# Substitutions in a minibinder against HxlR

Target, the putative HTH-type transcriptional activator HxlR from Lactobacillaceae: MTDIIRKDVKDRLENGDYSCSKELTLSMFSGKWKIVVLFHLGTDGPYRFNELMRLLPRVTHKVLTNQLREMVEDGLISREVITDSRVKVTYRITDRGRSLMPILNQMYEWGEKRIKELQITLQINVNPVEEIKGDELR

Starting design, an 80-residue minibinder: DRKKERRRAARLRHFAVAKRIIRRARRKGDRMLLAFAKLYAEFTISAYENGEPGEDAGEEDEEEKAETAALIAELREALQ

The site on HxlR spans a helical surface bearing Trp33, Val36, Phe39, His40 and Asp44, a helix-to-loop segment from Arg54 to Arg58, and a helical stretch from Met101 to Glu109. Helix 2 of the starting binder lays mostly hydrophobic side chains across these regions, while helix 1 reaches target Arg54 and Asp44.

All structures and binding changes described here come from computation, and none is measured experimentally. Each step modifies the reference, the best design so far, and is compared with it.

## Step 1: Y40W

Y40W is predicted to diminish binding and is not kept. In the starting design, Tyr40 of binder helix 2 rests against target Val36, His40 and Pro57 and hydrogen-bonds to the backbone of Leu55. The variant cannot be placed reliably on the target. Tryptophan is larger and lacks the hydroxyl, so it probably disturbs both the fit and the hydrogen bond.

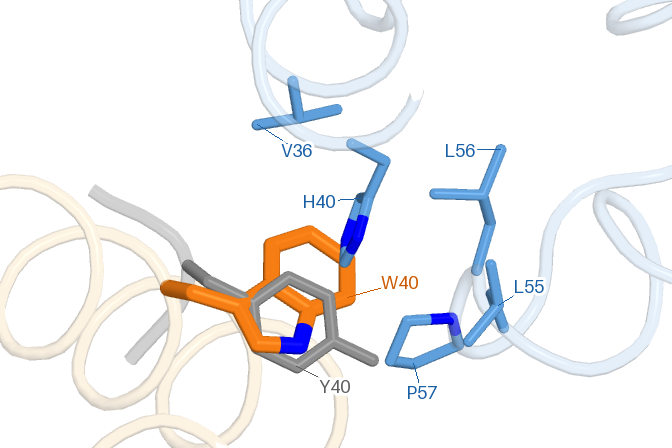
Y40W beside target Val36, His40, Leu55, Leu56 and Pro57, with the old side chain in gray, the new one in orange and target residues in blue. The close-ups each come from a single predicted structure, whose polar contacts are dashed; the description keeps to bonds found in a majority of the models.

## Step 2: H14E

With H14E, predicted affinity decreases, and the reference stands. His14 in binder helix 1 hydrogen-bonds to the backbone of target Arg54 and lies against Pro57. The variant's binding position is uncertain. One possible cause is that a charged glutamate can neither donate a hydrogen bond nor offer a flat ring to the proline.

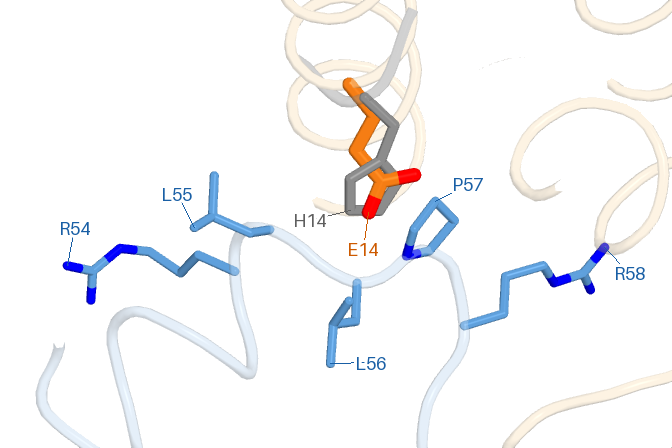
H14E, laid onto the earlier design's pose, with target residues Arg54 to Arg58.

## Step 3: Y48D

Y48D lowers predicted affinity and is set aside. Tyr48, late in binder helix 2, lies against target Arg58. Although aspartate could in principle pair with arginine, no dependable complex emerges, which suggests that a broad ring serves this position better than a short acidic group.

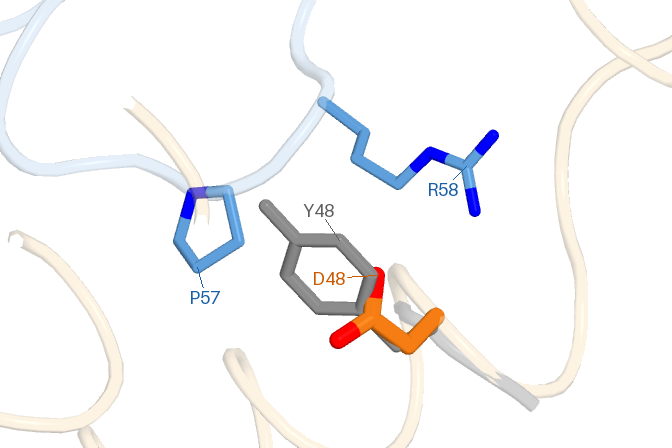
Y48D, laid onto the earlier design's pose, near target Pro57 and Arg58.

## Step 4: F43Q

F43Q is predicted to boost binding, and the variant becomes the reference. Phe43 in binder helix 2 contacts target Lys32, Trp33, Val36 and Pro57, whereas Gln43 hydrogen-bonds to the Lys32 backbone. Binder Glu52 also gains contact with target Arg58. The amide may help by satisfying a backbone polar group that a phenyl ring cannot, even in fairly hydrophobic surroundings.

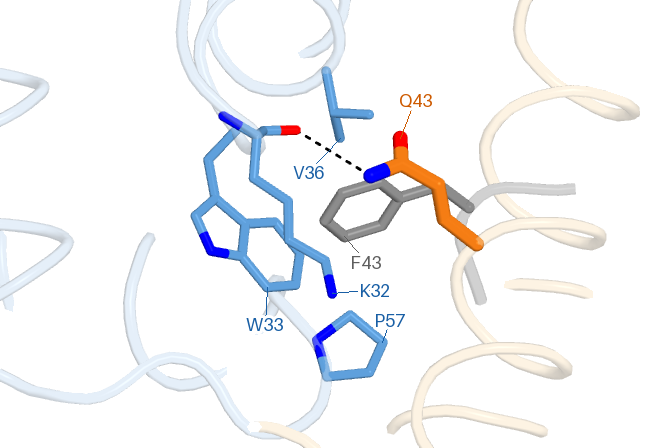
F43Q among target Lys32, Trp33, Val36 and Pro57.

## Step 5: R13E/R24K/R31A

Under R13E/R24K/R31A, predicted affinity decreases, so all three arginines stay. In binder helix 1, Glu13 still touches target Arg54 but lacks the hydrogen bond that Arg13 makes to its backbone, while Lys24 preserves the salt bridge to target Asp44. In helix 2, Ala31 gives up the salt bridge to target Glu109 and only grazes Asn105. That lost bridge is a plausible cause, though the step does not isolate it.

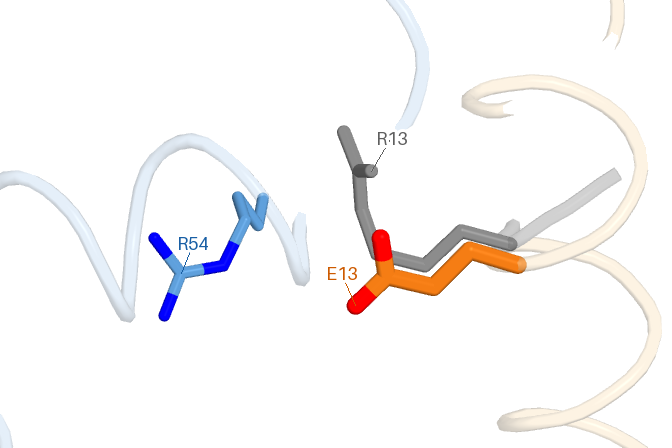
R13E next to target Arg54.

## Step 6: E60Q

E60Q is predicted to diminish binding and is dropped. Glu60, in a binder loop, forms a salt bridge with target Arg58, while the neutral Gln60 has no persistent partner. Arg58 also trades a contact with binder Glu52 for one with Ala47, and binder Glu55 reaches target Met53 and the Val59 backbone. These new contacts apparently do not make up for the charge pair.

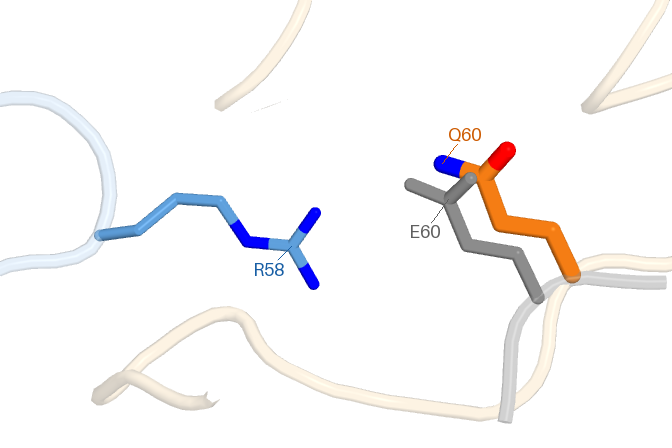
E60Q next to target Arg58.

## Step 7: R13V

R13V leaves predicted affinity essentially unchanged, and the reference keeps Arg13. This binder arginine lies against target Arg54 and hydrogen-bonds to its backbone, but also brings like charges together. Val13 scarcely reaches Arg54. Lost contact and relieved repulsion may roughly cancel.

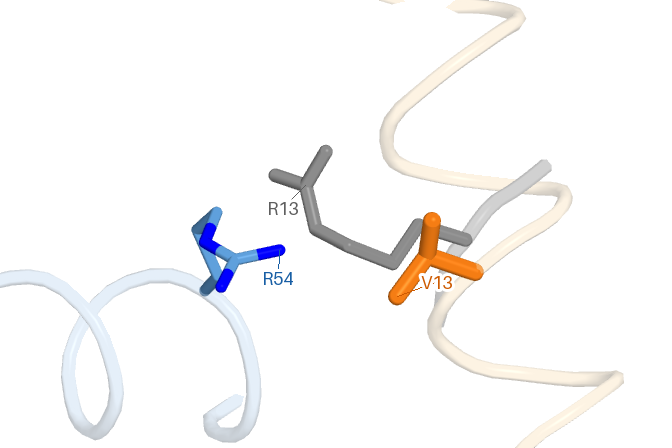
R13V beside target Arg54.

## Step 8: F36T

With F36T, predicted affinity decreases sharply, and Phe36 is retained. This ring in binder helix 2 sits against target Phe39 and His40. The threonine variant has no well-defined binding mode, probably because a small, partly polar side chain leaves a gap in the hydrophobic interface. Threonine is also less favorable in a helix.

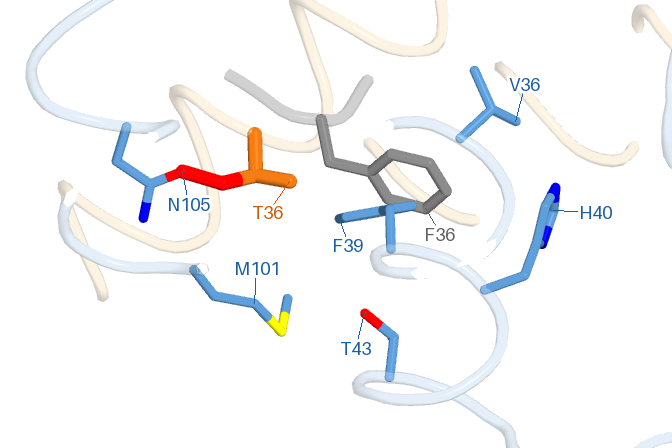
F36T with target Val36, Phe39, His40, Thr43, Met101 and Asn105.

## Step 9: R24Y/A47L/E52H

R24Y/A47L/E52H is predicted to diminish binding greatly and is not carried forward. In the reference, binder Arg24 pairs with target Asp44, binder Ala47 sits against target Pro57 with its backbone hydrogen-bonded to Arg58, and binder loop residue Glu52 pairs with target Lys32. The variant cannot be positioned with confidence. Lost charge pairs, crowding by leucine, or both could be responsible.

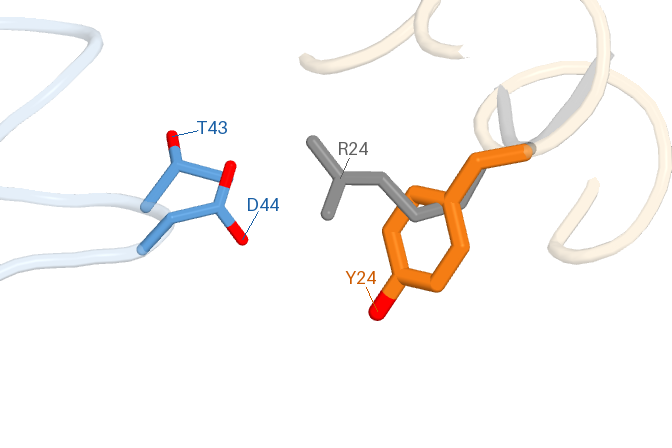
R24Y, laid onto the earlier design's pose, near target Thr43 and Asp44.

## Step 10: M32E

M32E causes a large decrease in predicted affinity, leaving the reference as it is. Met32 in binder helix 2 nestles among target Phe39, Met101, Pro102 and Asn105. No reliable complex is predicted with glutamate, likely because burying a charge in this mostly nonpolar patch is costly.

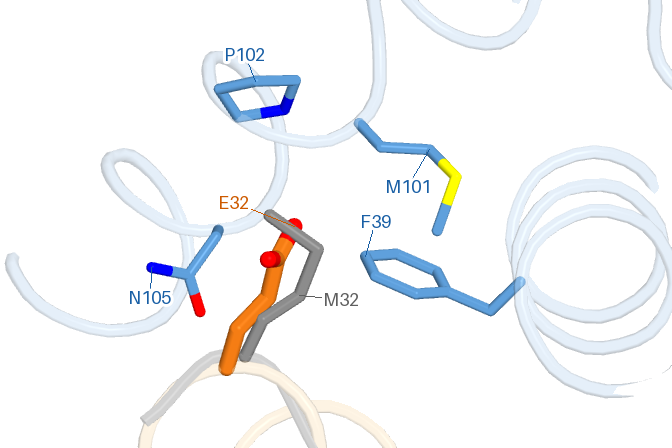
M32E, laid onto the earlier design's pose, among target Phe39, Met101, Pro102 and Asn105.

## Step 11: R31L/E55D/E60P

For R31L/E55D/E60P, predicted affinity decreases, and none of the substitutions is kept. Binder Leu31 only brushes target Asn105 and Glu109, losing the salt bridge of Arg31, and binder Pro60 loses the bridge to target Arg58. Binder Glu52 also slips off Arg58, while loop position 55 has no lasting target contact before or after. The result agrees with steps 5 and 6, which each remove one of these bridges.

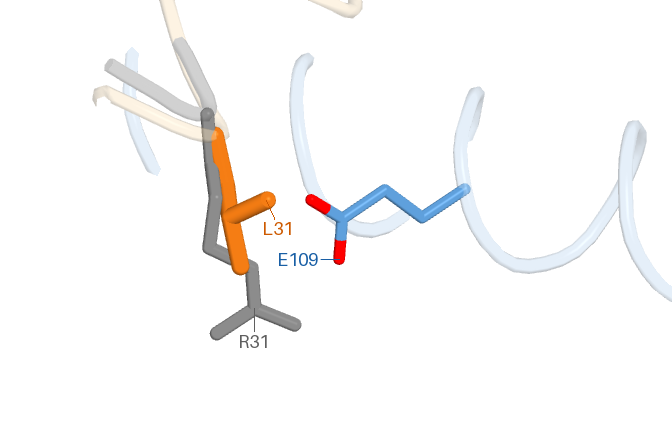
R31L beside target Glu109.

## Step 12: I21Y

I21Y is predicted to boost binding greatly and joins F43Q in the reference. Ile21 in binder helix 1 hardly reaches target His40, whereas Tyr21 lies against Phe39, His40 and Asp44 and hydrogen-bonds to Asp44. The longer side chain appears to fill unused space while giving its hydroxyl a partner.

Nearby contacts rearrange. Binder Leu33 meets target Phe39 as binder Met32 leaves it, binder Phe36 shifts from target His40 to Met101 and Leu104, and binder Val17 parts from target Leu55.

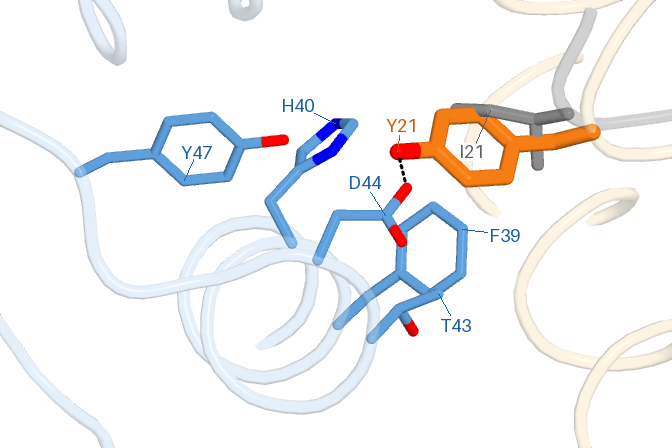
I21Y with target Phe39, His40, Thr43, Asp44 and Tyr47.

## Step 13: A35M

With A35M, predicted affinity stays about level, so the reference is unchanged. Ala35 in binder helix 2 touches target Tyr108, and methionine extends the contact to Asn105 and Glu109. However, a salt bridge between binder Lys38 and target Glu112 disappears. That loss may offset the added surface, or a nonpolar chain may gain little from polar neighbors.

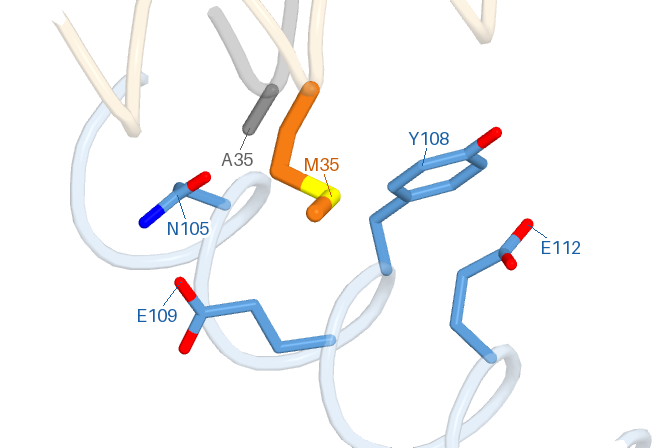
A35M facing target Asn105, Tyr108, Glu109 and Glu112.

## Step 14: R13K/E42I/T44Y

R13K/E42I/T44Y decreases predicted affinity steeply and is discarded. In the reference, binder Arg13 engages target Arg54, binder Glu42 hydrogen-bonds to target Tyr108, and binder Thr44 rests on target Pro57. The variant's placement is too uncertain to assign contacts. Because position 13 tolerates valine, the helix 2 substitutions are the likelier causes. Tyrosine may be too bulky beside Pro57, but it is not tested alone.

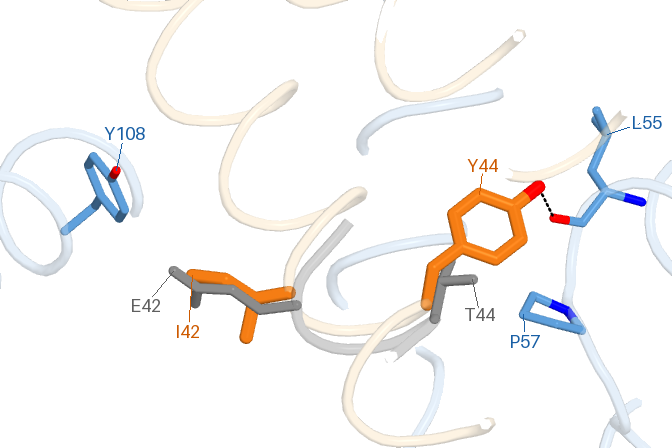
T44Y and E42I with target Leu55, Pro57 and Tyr108.

## Step 15: A35N/E42A/E63D

With A35N/E42A/E63D, predicted affinity increases, and all three substitutions enter the reference. Binder Asn35 keeps the contact with target Tyr108 and adds hydrogen bonds to Asn105 and Glu109. Binder Ala42 gives up the Tyr108 contact and hydrogen bond, but removes a negative charge near target Glu112. Position 63, in binder helix 3, makes no stable target contact in either form.

Elsewhere, binder Glu55 gains a hydrogen bond to the backbone of target His61, while binder Met32 loses target Pro102 and binder Lys38 loses target Tyr108 and Glu112. The new hydrogen bonds and reduced repulsion may both help, but their shares cannot be separated.

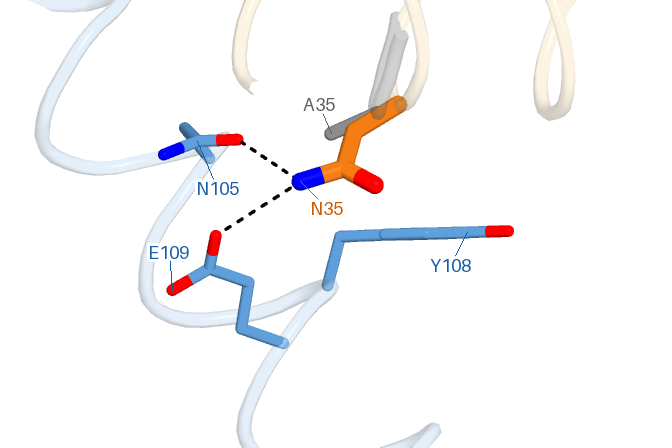
A35N facing target Asn105, Tyr108 and Glu109.

## Step 16: N35F

N35F is predicted to diminish binding, and Asn35 remains. Binder Phe35 touches target Asn105, Glu109 and Glu112 but loses the hydrogen bonds and the Tyr108 contact. Binder Met32 regains target Pro102, and binder Glu55 loses its bond to target His61. Together with A35M, this suggests that polar pairing is worth more here than added bulk.

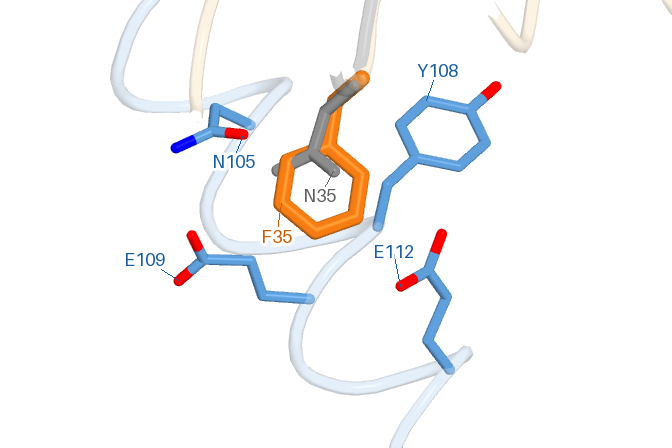
N35F with target Asn105, Tyr108, Glu109 and Glu112.

## Step 17: Y48I/E60M/R76Q

Y48I/E60M/R76Q decreases predicted affinity and is not adopted. Binder Ile48 keeps little of the tyrosine's contact with target Arg58, and Met60 cannot form the salt bridge to it. Gln76 in binder helix 3 gains only a glancing contact with target Asp135. Binder Tyr21 also exchanges its hold on target Phe39 and Asp44 for a hydrogen bond to His40. A looser grip on Arg58 would fit steps 3 and 6.

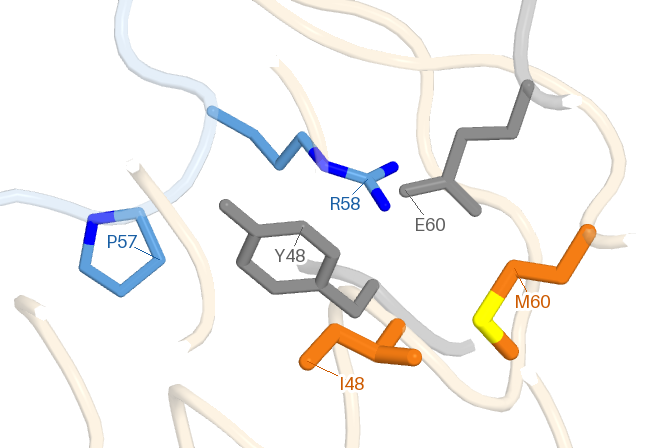
Y48I and E60M near target Pro57 and Arg58.

## The best design and what HxlR wants from a binder

The best design is the step 15 variant, which carries I21Y/A35N/E42A/F43Q/E63D. Its predicted affinity is far above that of the start, and its interface is modelled with confidence.

Final sequence: DRKKERRRAARLRHFAVAKRYIRRARRKGDRMLLNFAKLYAAQTISAYENGEPGEDAGEEDEDEKAETAALIAELREALQ

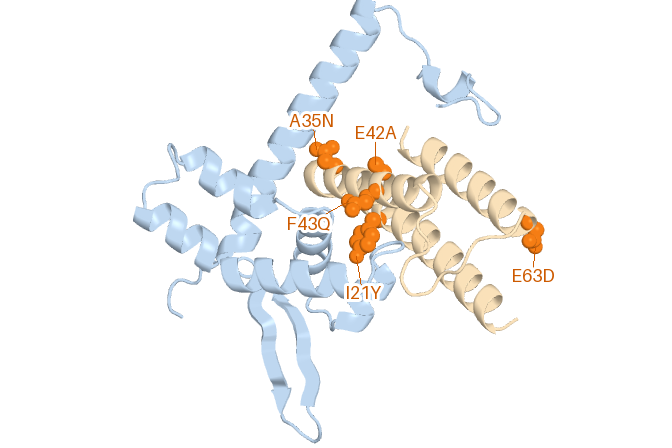
The whole final complex, with the target in pale blue, the binder in pale orange and side chains that differ from the start as orange spheres.

At the center of the interface, the predictions favor hydrophobic and aromatic binder residues: Met32 against target Met101, Phe36 against target Phe39, Met101 and Leu104, and tyrosines at 21 and 40 that combine ring contact with hydrogen bonds to target Asp44 and the Leu55 backbone, respectively. Where the target offers other polar groups, they favor matching binder side chains: Gln43 for the Lys32 backbone, His14 for the Arg54 backbone, and Asn35 for Asn105 and Glu109.

Around this center, the predictions favor holding target Arg58 with both a ring at binder position 48 and an acid at 60. Positive charges at binder positions 24 and 31, opposite target Asp44 and Glu109, and small residues at 44 and 47, beside target Pro57, also look worth keeping, although that evidence comes only from combined substitutions. Binder position 13 appears more tolerant.

The binder changes that the predictions disfavor are an acid at 14, 32 or 48, a small polar residue at 36, tryptophan at 40, phenylalanine at 35 or 43, and loss of the negative charge at 60.